# Tuning a minibinder against RimM

Our starting design is a 63-residue minibinder, rich in arginine and phenylalanine, with no reliably predicted way of sitting on its target. That target is the ribosome maturation factor RimM from a Thermoleophilaceae bacterium.

Target sequence: MPTQGRLVTAGRVGRPHGLDGSFKVERPEHALTIGTAVEVAGIERLVERRAGTAERPLVRLDGVGDRAGAEALRGELLLVRDAEAPANQAKEWLAADLEGCLVAGLGRVRRVVGAPSCDLLELEDGTLVPMISDAVVSIDLAERRIEVDRRFLGLEEEPG

Starting design: PRRIIRLEDIFDPRVKRKIRRAIRKFIRFFPRSDDDSFRRELVQLFAEFFEFILRVLRRFRNR

Predicted structure:
Amino acid sequence: MPTQGRLVTAGRVGRPHGLDGSFKVERPEHALTIGTAVEVAGIERLVERRAGTAERPLVRLDGVGDRAGAEALRGELLLVRDAEAPANQAKEWLAADLEGCLVAGLGRVRRVVGAPSCDLLELEDGTLVPMISDAVVSIDLAERRIEVDRRFLGLEEEPG
Amino acid sequence: PRRIIRLEDIFDPRVKRKIRRAIRKFIRFFPRSDDDSFRRELVQLFAEFFEFILRVLRRFRNR
Repeated sequence: MPTQGRLVTAGRVGRPHGLDGSFKVERPEHALTIGTAVEVAGIERLVERRAGTAERPLVRLDGVGDRAGAEALRGELLLVRDAEAPANQAKEWLAADLEGCLVAGLGRVRRVVGAPSCDLLELEDGTLVPMISDAVVSIDLAERRIEVDRRFLGLEEEPG
Repeated sequence: PRRIIRLEDIFDPRVKRKIRRAIRKFIRFFPRSDDDSFRRELVQLFAEFFEFILRVLRRFRNR
């Protein structure tokens, strides 16, 4: 069938929410936006509803239309195809929109420095954060906040 | 000017590890300075060095 990418864990089915088949996602590792194809209990389903925050997602899958159906899936892994799964954030940003965002634990973005292979966030103290997916976990322009992988950047030993 | 910024993906674990080491060295050594002109020159120099590391590691995986 599809060879579009390998399955990776997007989270685990948690408690049912309400009566329409929605459920909380435990340990979310994917945006799970509407239209995302998810494999759960060996069956591929589409996300039909997405609510909650990135940290506390609520999801409903096609074919799971009531609380009993959601309860039956509780504990199952939610799997997505890595190469084709939508991200929980935009993949492109205007440089001007990134300026002023707070990089958690490091400081505010002063400006974006261009480089031939990738761009760098220059923080107000001169720290450089490369715009690579291993270093930047998420960008939330509504909250003006950027999350980075502290272990990748070597920051785990510092108080947060 | 309106510049579009994207995240780049690094797939090779060995390249990823070496990049991590280089970043950690820059983060630990970058001085706090009041002189914006001097800091800007240092930032540009480190950006060029980091870029060189990235290109070398991506191309010389010898696969």

All structures and outcomes here are computed, not measured. Each candidate mutates the parent sequence, the best design so far, and is compared with it. Residues numbered above 63 are the target's; the rest are the binder's unless stated otherwise.

## Candidate 1

Problem: How is predicted binding affected by Glu8→Ala/Phe46→Val? Glu8 lies in a loop and Phe46 in the second helix, neither with known contacts.

Solution: It isn't, really. The binder still has no settled placement, and the parent sequence stays.

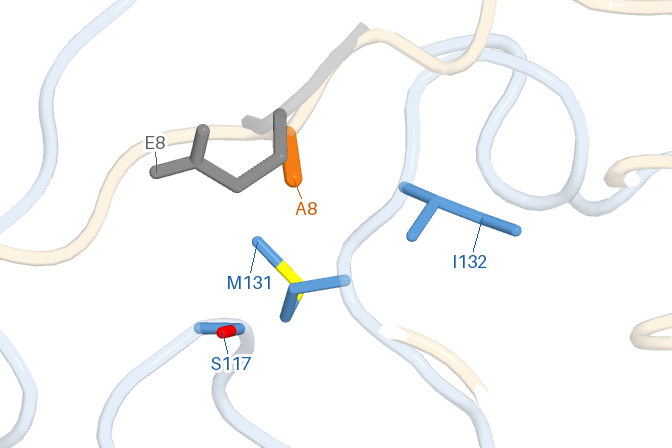
Glu8→Ala near Ser117, Met131 and Ile132, with the old side chain gray, the new one orange and target residues blue. Each close-up shows one of several predicted models, with close polar atoms joined by dashes; the description keeps to bonds found in a majority of the models.

## Candidate 2

Problem: Predict the direction in which Ile27→Asn, in the first helix of the still unplaced binder, shifts affinity.

Solution: Upward; affinity likely rises sharply. A defined pose appears, with Asn27 resting on the target's Thr127 and hydrogen bonding to the backbone of Leu128 and Leu153. Isoleucine's side chain cannot make such bonds, so the amide probably anchors the helix. This becomes the parent sequence.

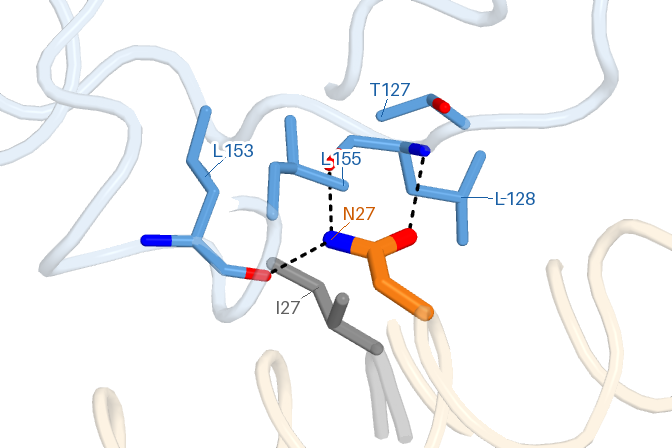
Ile27→Asn beside Thr127, Leu128, Leu153 and Leu155.

## Candidate 3

Problem: Is the Glu8→Val variant predicted to be the better binder? Glu8 now makes backbone-to-backbone hydrogen bonds with the target's Met131 and Ser133.

Solution: Yes, predicted better. Val8 keeps those bonds and adds packing on Cys118, which plausibly suits a compact nonpolar side chain more than a charged one. We carry it forward.

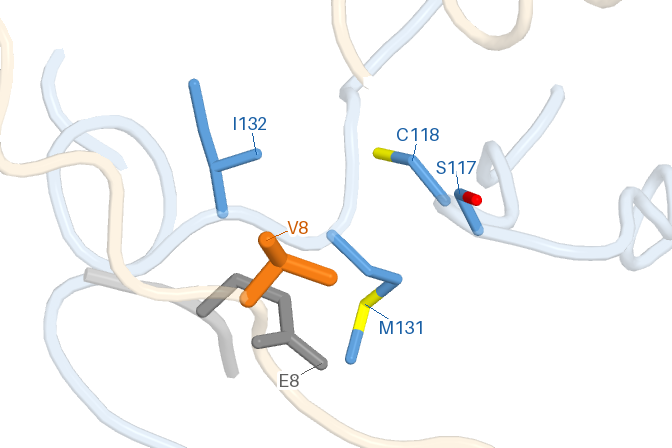
Glu8→Val near Cys118, Met131 and Ile132.

## Candidate 4

Problem: What does Val8→Gln/Ile19→Tyr/Phe26→Ala/Arg39→Glu do to modelled binding? Val8 contacts Cys118. In the first helix, Ile19 grazes Ile132 and Phe26 leans on Leu128. In the second, Arg39 forms a salt bridge with Glu122 and a hydrogen bond to Gly126's backbone.

Solution: It suffers badly, and the pose dissolves. Lost nonpolar packing and an acid facing Glu122 are both suspects, but these mutations cannot be judged separately.

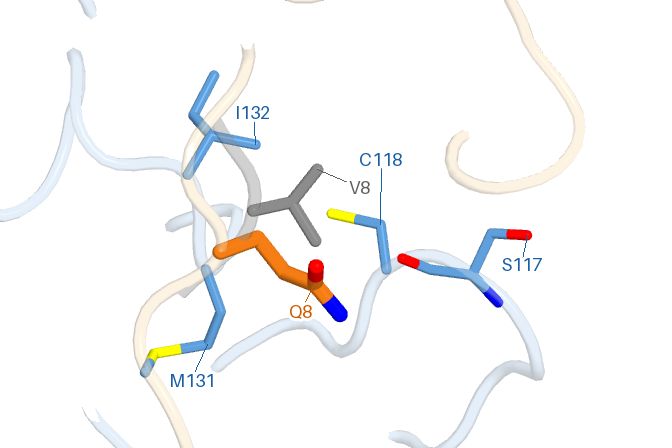
Val8→Gln near Cys118, Met131 and Ile132.

## Candidate 5

Problem: Which way should Arg24→Pro/Arg55→Trp move affinity? Arg24, in the first helix, hydrogen bonds to Arg151's backbone and lies along Phe152, Leu153 and Gly154. Arg55, in the second, has no lasting target contact.

Solution: Downward; affinity likely drops steeply. Pro24 loses Arg151 and Phe152, Trp55 finds no partner, and Asn27 loses its bond to Leu128. Proline may distort the helix, though it is not tested alone.

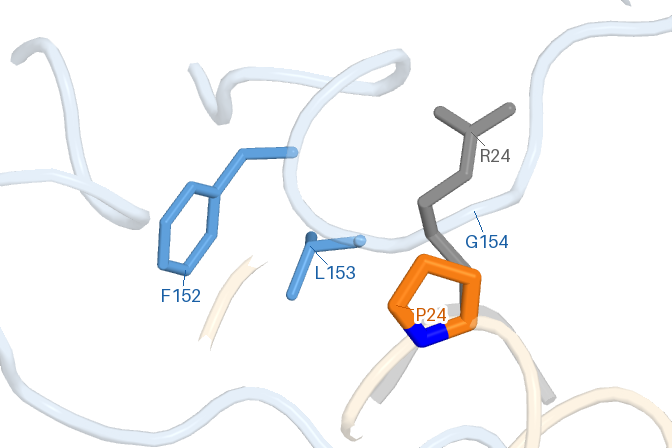
Arg24→Pro beside Phe152, Leu153 and Gly154.

## Candidate 6

Problem: Is Leu54→Ser predicted to make a better binder? Leu54, in the second helix, rests against the target's Ser117 and Cys118.

Solution: No, predicted worse. Ser54 falls out of contact, and nearby Phe50 loses Leu120. Serine is probably too small and polar to support this patch, so Leu54 stays.

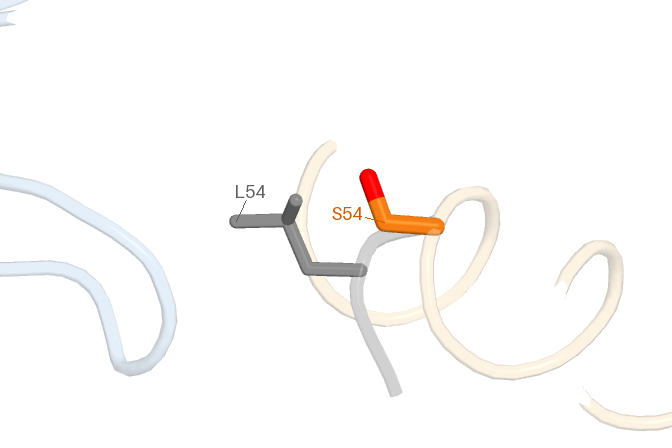
A close-up of Leu54→Ser, with no target residue near enough to draw.

## Candidate 7

Problem: How does predicted binding respond to Arg20→Lys/Arg39→Tyr? Arg20, in the first helix, touches Phe152 close to the target's Arg151. Arg39 pairs with Glu122 but sits near the target's Arg110.

Solution: Very positively. Lys20 keeps Phe152, while Tyr39 gives up the salt bridge but still packs on Glu122 and Gly126 and bonds to the latter's backbone. Both like-charge encounters disappear, and the binder's Pro31 and Arg32 gain contacts. Reduced repulsion may explain the gain, with the credit shared. Both mutations join the parent sequence.

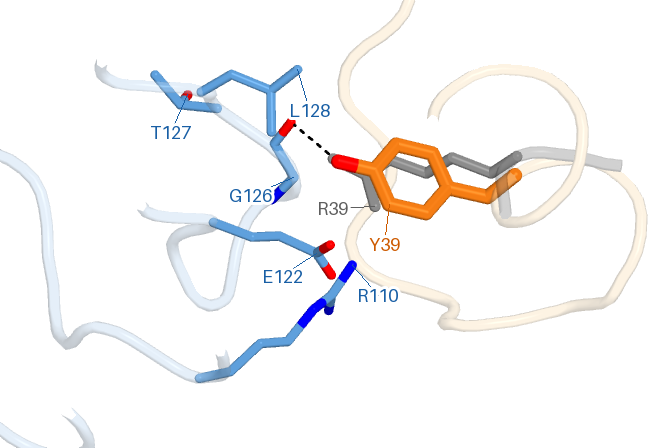
Arg39→Tyr among Arg110, Glu122 and Gly126.

## Candidate 8

Problem: Predict how Arg24→Glu/Phe26→Leu shifts affinity. Arg24 here bonds to the backbone of Arg151 and Phe152, while Phe26 covers Leu128.

Solution: Downward; affinity likely falls a long way. Leu26 still reaches Leu128, but Glu24 touches only Gly154. An acid cannot donate arginine's hydrogen bonds to backbone carbonyls, a plausible cause, although Leu26 may contribute.

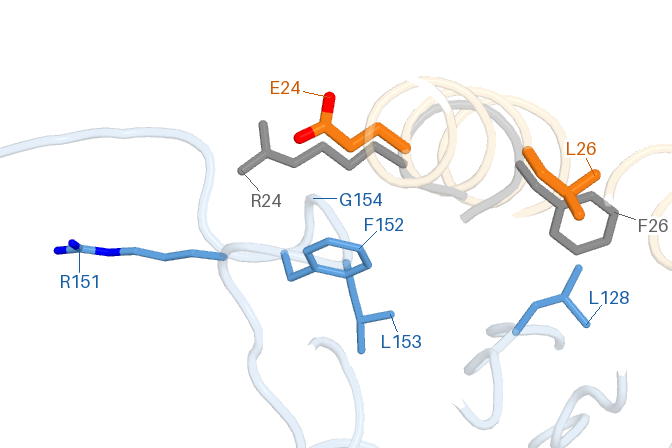
Arg24→Glu/Phe26→Leu near Leu128, Arg151, Phe152 and Gly154.

## Candidate 9

Problem: Is the Phe46→Met variant expected to bind better? Phe46 spans the target's Leu120 and Leu128.

Solution: No, predicted worse. Met46 reaches only Leu128, and the Pro31 loop loses contacts. With the binder docked, a broad ring seems to bridge these leucines better than a flexible chain.

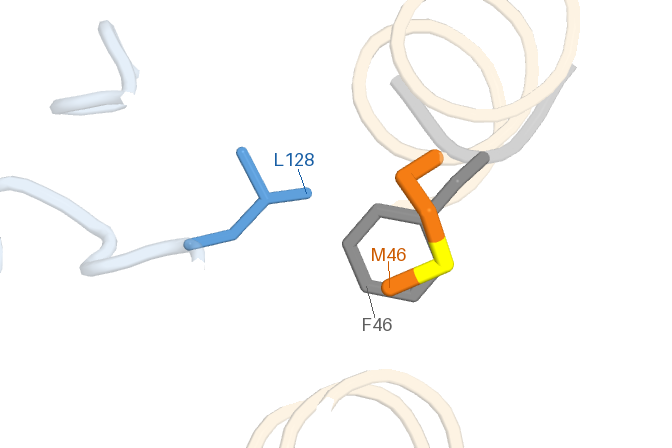
Phe46→Met beside Leu128.

## Candidate 10

Problem: How is modelled binding affected by Arg2→Gln/Ile4→Val/Tyr39→Lys/Glu51→Arg? Arg2 brushes Leu94, and Ile4, in the binder's strand, contacts Glu92 and Leu94. Tyr39 sits on Glu122 and Gly126. Glu51, in the second helix, packs on Pro116 and hydrogen bonds to Ser117.

Solution: Very negatively, and the pose moves. Gln2 packs on Leu94, but Val4 loses it, Lys39 disengages and Arg51 only skims Pro116. Weakening several footholds together probably explains the drop.

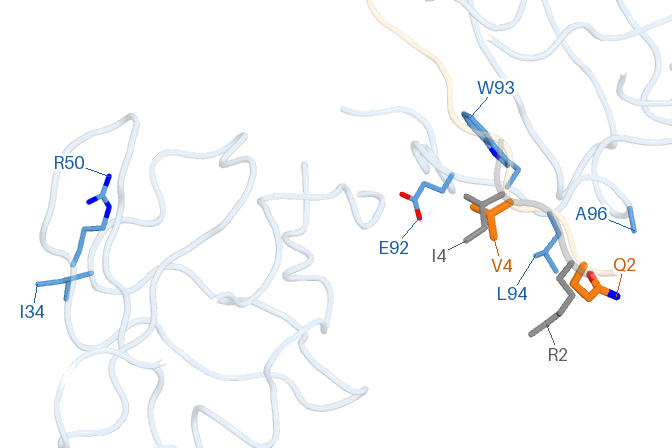
Ile4→Val/Arg2→Gln near Glu92, Trp93 and Leu94.

## Candidate 11

Problem: In which direction should Glu51→Asp shift affinity? Glu51 bonds to both the side chain and backbone of the target's Ser117.

Solution: Neither direction; affinity is likely unchanged. Asp51 keeps those bonds and the Pro116 contact, suggesting that the carboxylate matters more than its reach. The parent sequence keeps Glu51.

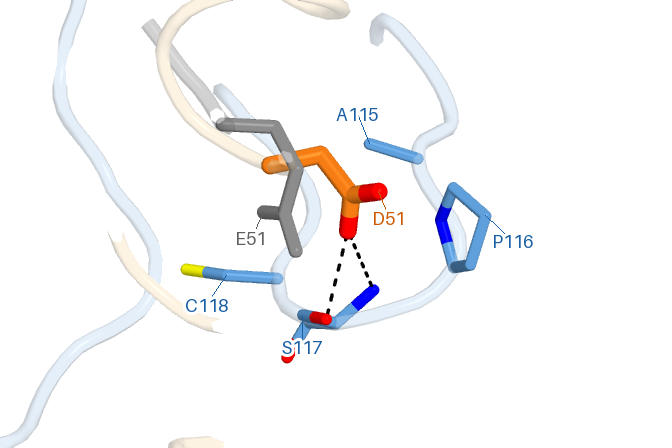
Glu51→Asp beside Pro116 and Ser117.

## Candidate 12

Problem: Is Pro31→Tyr predicted to improve the binder? Pro31, in the loop between the helices, nestles against Gly126 and Thr127.

Solution: No, predicted worse. Tyr31 only grazes Asp125 and Thr127, and the binder's Arg32 and Ser33 lose their backbone bonds to Arg110. Proline's rigidity probably holds this loop in shape.

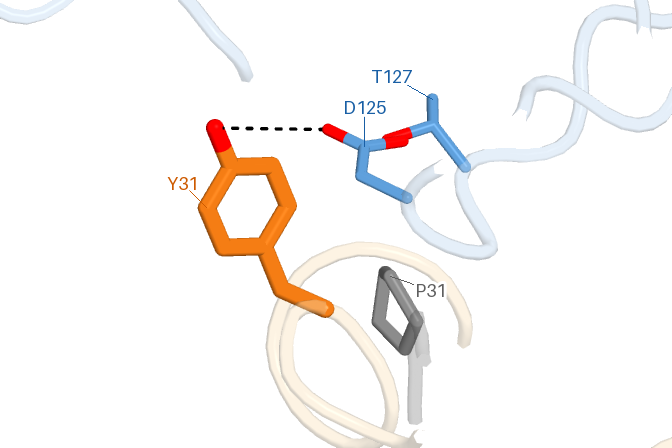
Pro31→Tyr near Asp125 and Thr127.

## Candidate 13

Problem: How is predicted binding affected by Gln44→Ala? Gln44, in the second helix, makes no persistent target contact.

Solution: Hardly at all. Ala44 is equally uninvolved, as fits a position outside the interface, and the parent sequence stands.

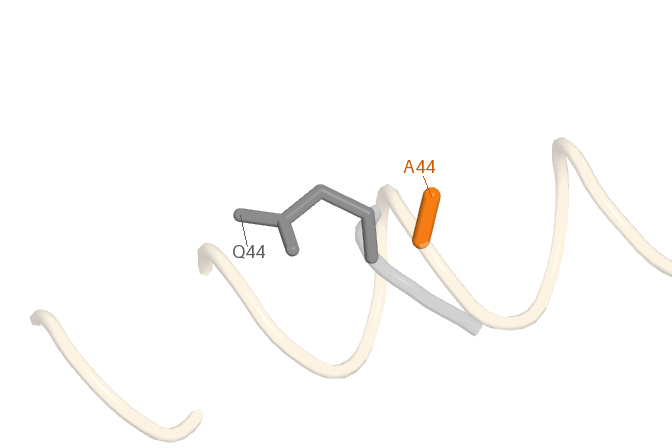
A close-up of Gln44→Ala, with no target residue near enough to draw.

## Candidate 14

Problem: Predict the affinity shift from Leu7→His/Ile10→Phe/Lys16→Arg/Asp35→Phe. Loop residue Leu7 sits among Trp93, Met131, Ile132 and Val136, and Ile10 touches Ile132. Lys16, in the first helix, pairs with Asp134, while Asp35, between the helices, pairs with Arg111.

Solution: Downward; affinity likely drops sharply. Phe10 and Arg16 keep their partners, but His7 loses Trp93 and Val136, and Phe35 loses contact altogether. A polar ring in a greasy pocket and a missing salt bridge could each be costly.

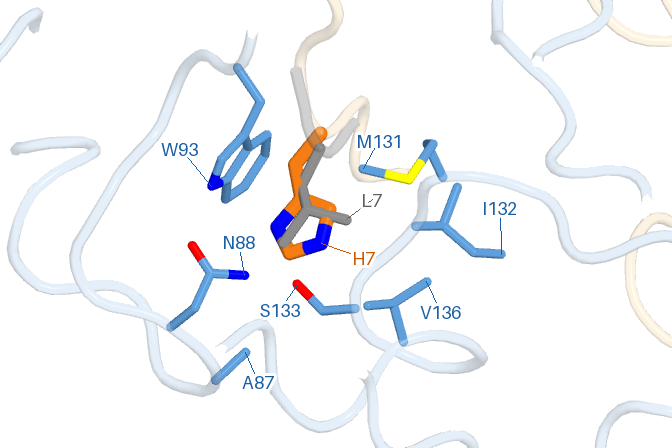
Leu7→His among Trp93, Met131, Ile132 and Val136.

## Candidate 15

Problem: Is Ile5→Thr/Ile10→Val/Lys16→Arg/Ile19→Leu predicted to be the better binder? Ile5, in the strand, pairs its backbone with Trp93 and packs on Ala95, Leu98, Val112, Asp119 and Met131. Ile10 and, faintly, Ile19 touch Ile132, while Lys16 pairs with Asp134.

Solution: Yes, predicted better. Thr5 gives up some packing but keeps the backbone pairing and hydrogen bonds to Asp119. Arg16 adds Phe152 to its salt bridge, Val10 holds Ile132, and Leu19 leaves the interface. The new contacts may drive the gain, though no mutation is isolated. All enter the parent sequence.

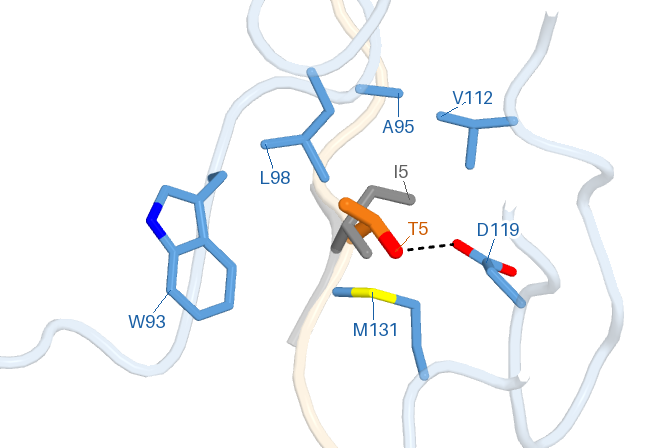
Ile5→Thr among Trp93, Ala95 and Asp119.

## Candidate 16

Problem: What does Arg6→His/Arg24→Met/Pro31→Phe/Leu54→Tyr do to expected binding? Arg6, in the strand, rests on Glu92, and Arg24 runs from Arg151 to Gly154. Pro31 meets Gly126 and Thr127, while Leu54 now only skims Ser117 and Cys118.

Solution: It weakens. His6 keeps Glu92 and Tyr54 packs on Ser117, but Met24 retains only Gly154 and Phe31 disengages. Those losses echo earlier replacements at positions 24 and 31, making them the likelier causes.

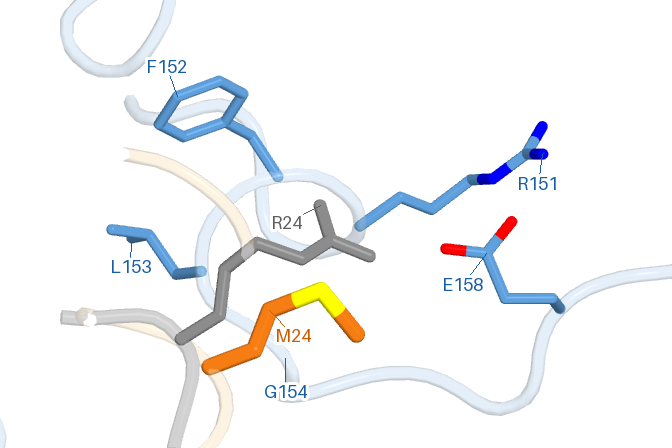
Arg24→Met near Arg151, Phe152, Leu153 and Gly154.

## Candidate 17

Problem: Which way should Arg3→Pro/Ser33→Thr/Asp34→Arg/Arg40→Glu shift affinity? Arg3, just before the strand, bonds to the backbone of Ala95 and Val112 and pairs with Asp119. Ser33's backbone bonds to Arg110, while Asp34 is uninvolved. Arg40, in the second helix, pairs with Glu122 near Arg110 and Arg111.

Solution: Downward; affinity likely drops heavily. Pro3 keeps only the Ala95 bond, and neither Thr33 nor Arg34 holds the target. Glu40 gains salt bridges to Arg110 and Arg111 but faces Glu122, and apparently cannot offset the losses.

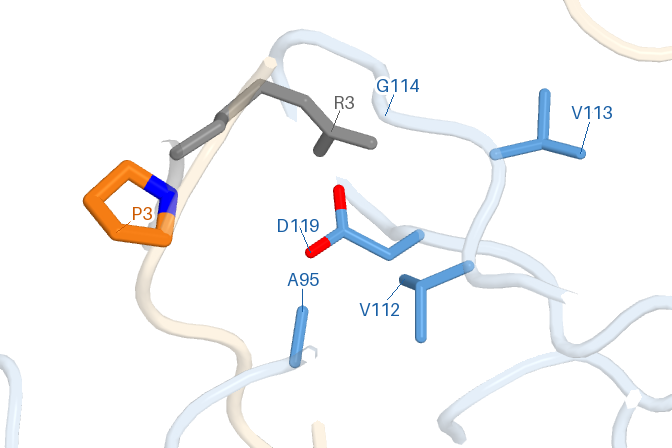
Arg3→Pro near Ala95, Val112 and Asp119.

## What RimM wants from a binder

Candidate 15 is the best design overall, with a confidently modelled interface and far better predicted binding than the start. It carries Ile5→Thr/Glu8→Val/Ile10→Val/Lys16→Arg/Ile19→Leu/Arg20→Lys/Ile27→Asn/Arg39→Tyr.

Final design: PRRITRLVDVFDPRVRRKLKRAIRKFNRFFPRSDDDSFYRELVQLFAEFFEFILRVLRRFRNR

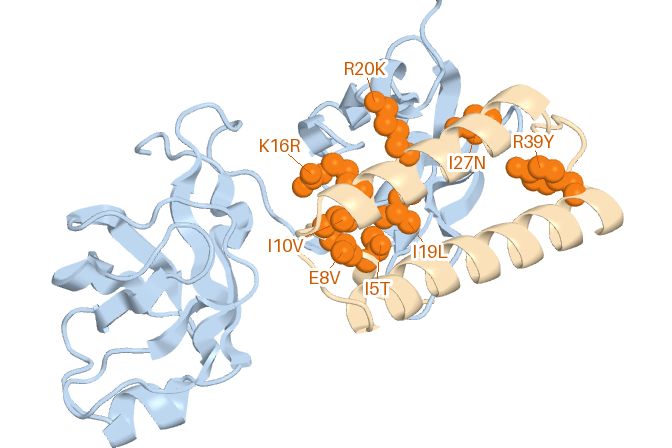
The final complex, with the target pale blue, the binder pale orange and side chains changed from the start as orange spheres.

The predictions favor an N-terminal segment that bonds to the target's backbone, with Arg3 and Thr5 engaging Asp119, Leu7 filling the pocket by Trp93, and a compact nonpolar Val8 against Cys118. In the first helix, they favor Asn27 as a hydrogen-bonding anchor, the clearest single gain, along with Arg16 at Asp134 and Arg24 along the Arg151 to Gly154 stretch.

Beyond that helix, they favor a rigid Pro31, a neutral aromatic Tyr39 beside Arg110 and Glu122, Phe46 across the target's leucines, either acid at position 51 for Ser117, and leucine over serine at 54. Position 44 tolerates alanine.

They disfavor aromatic rings at 31 and trimming the nonpolar side chains at 46 or 54. Less certainly, since the evidence comes from grouped mutations, they argue against replacing Arg3, Leu7 or Arg24, or putting a charge at 39.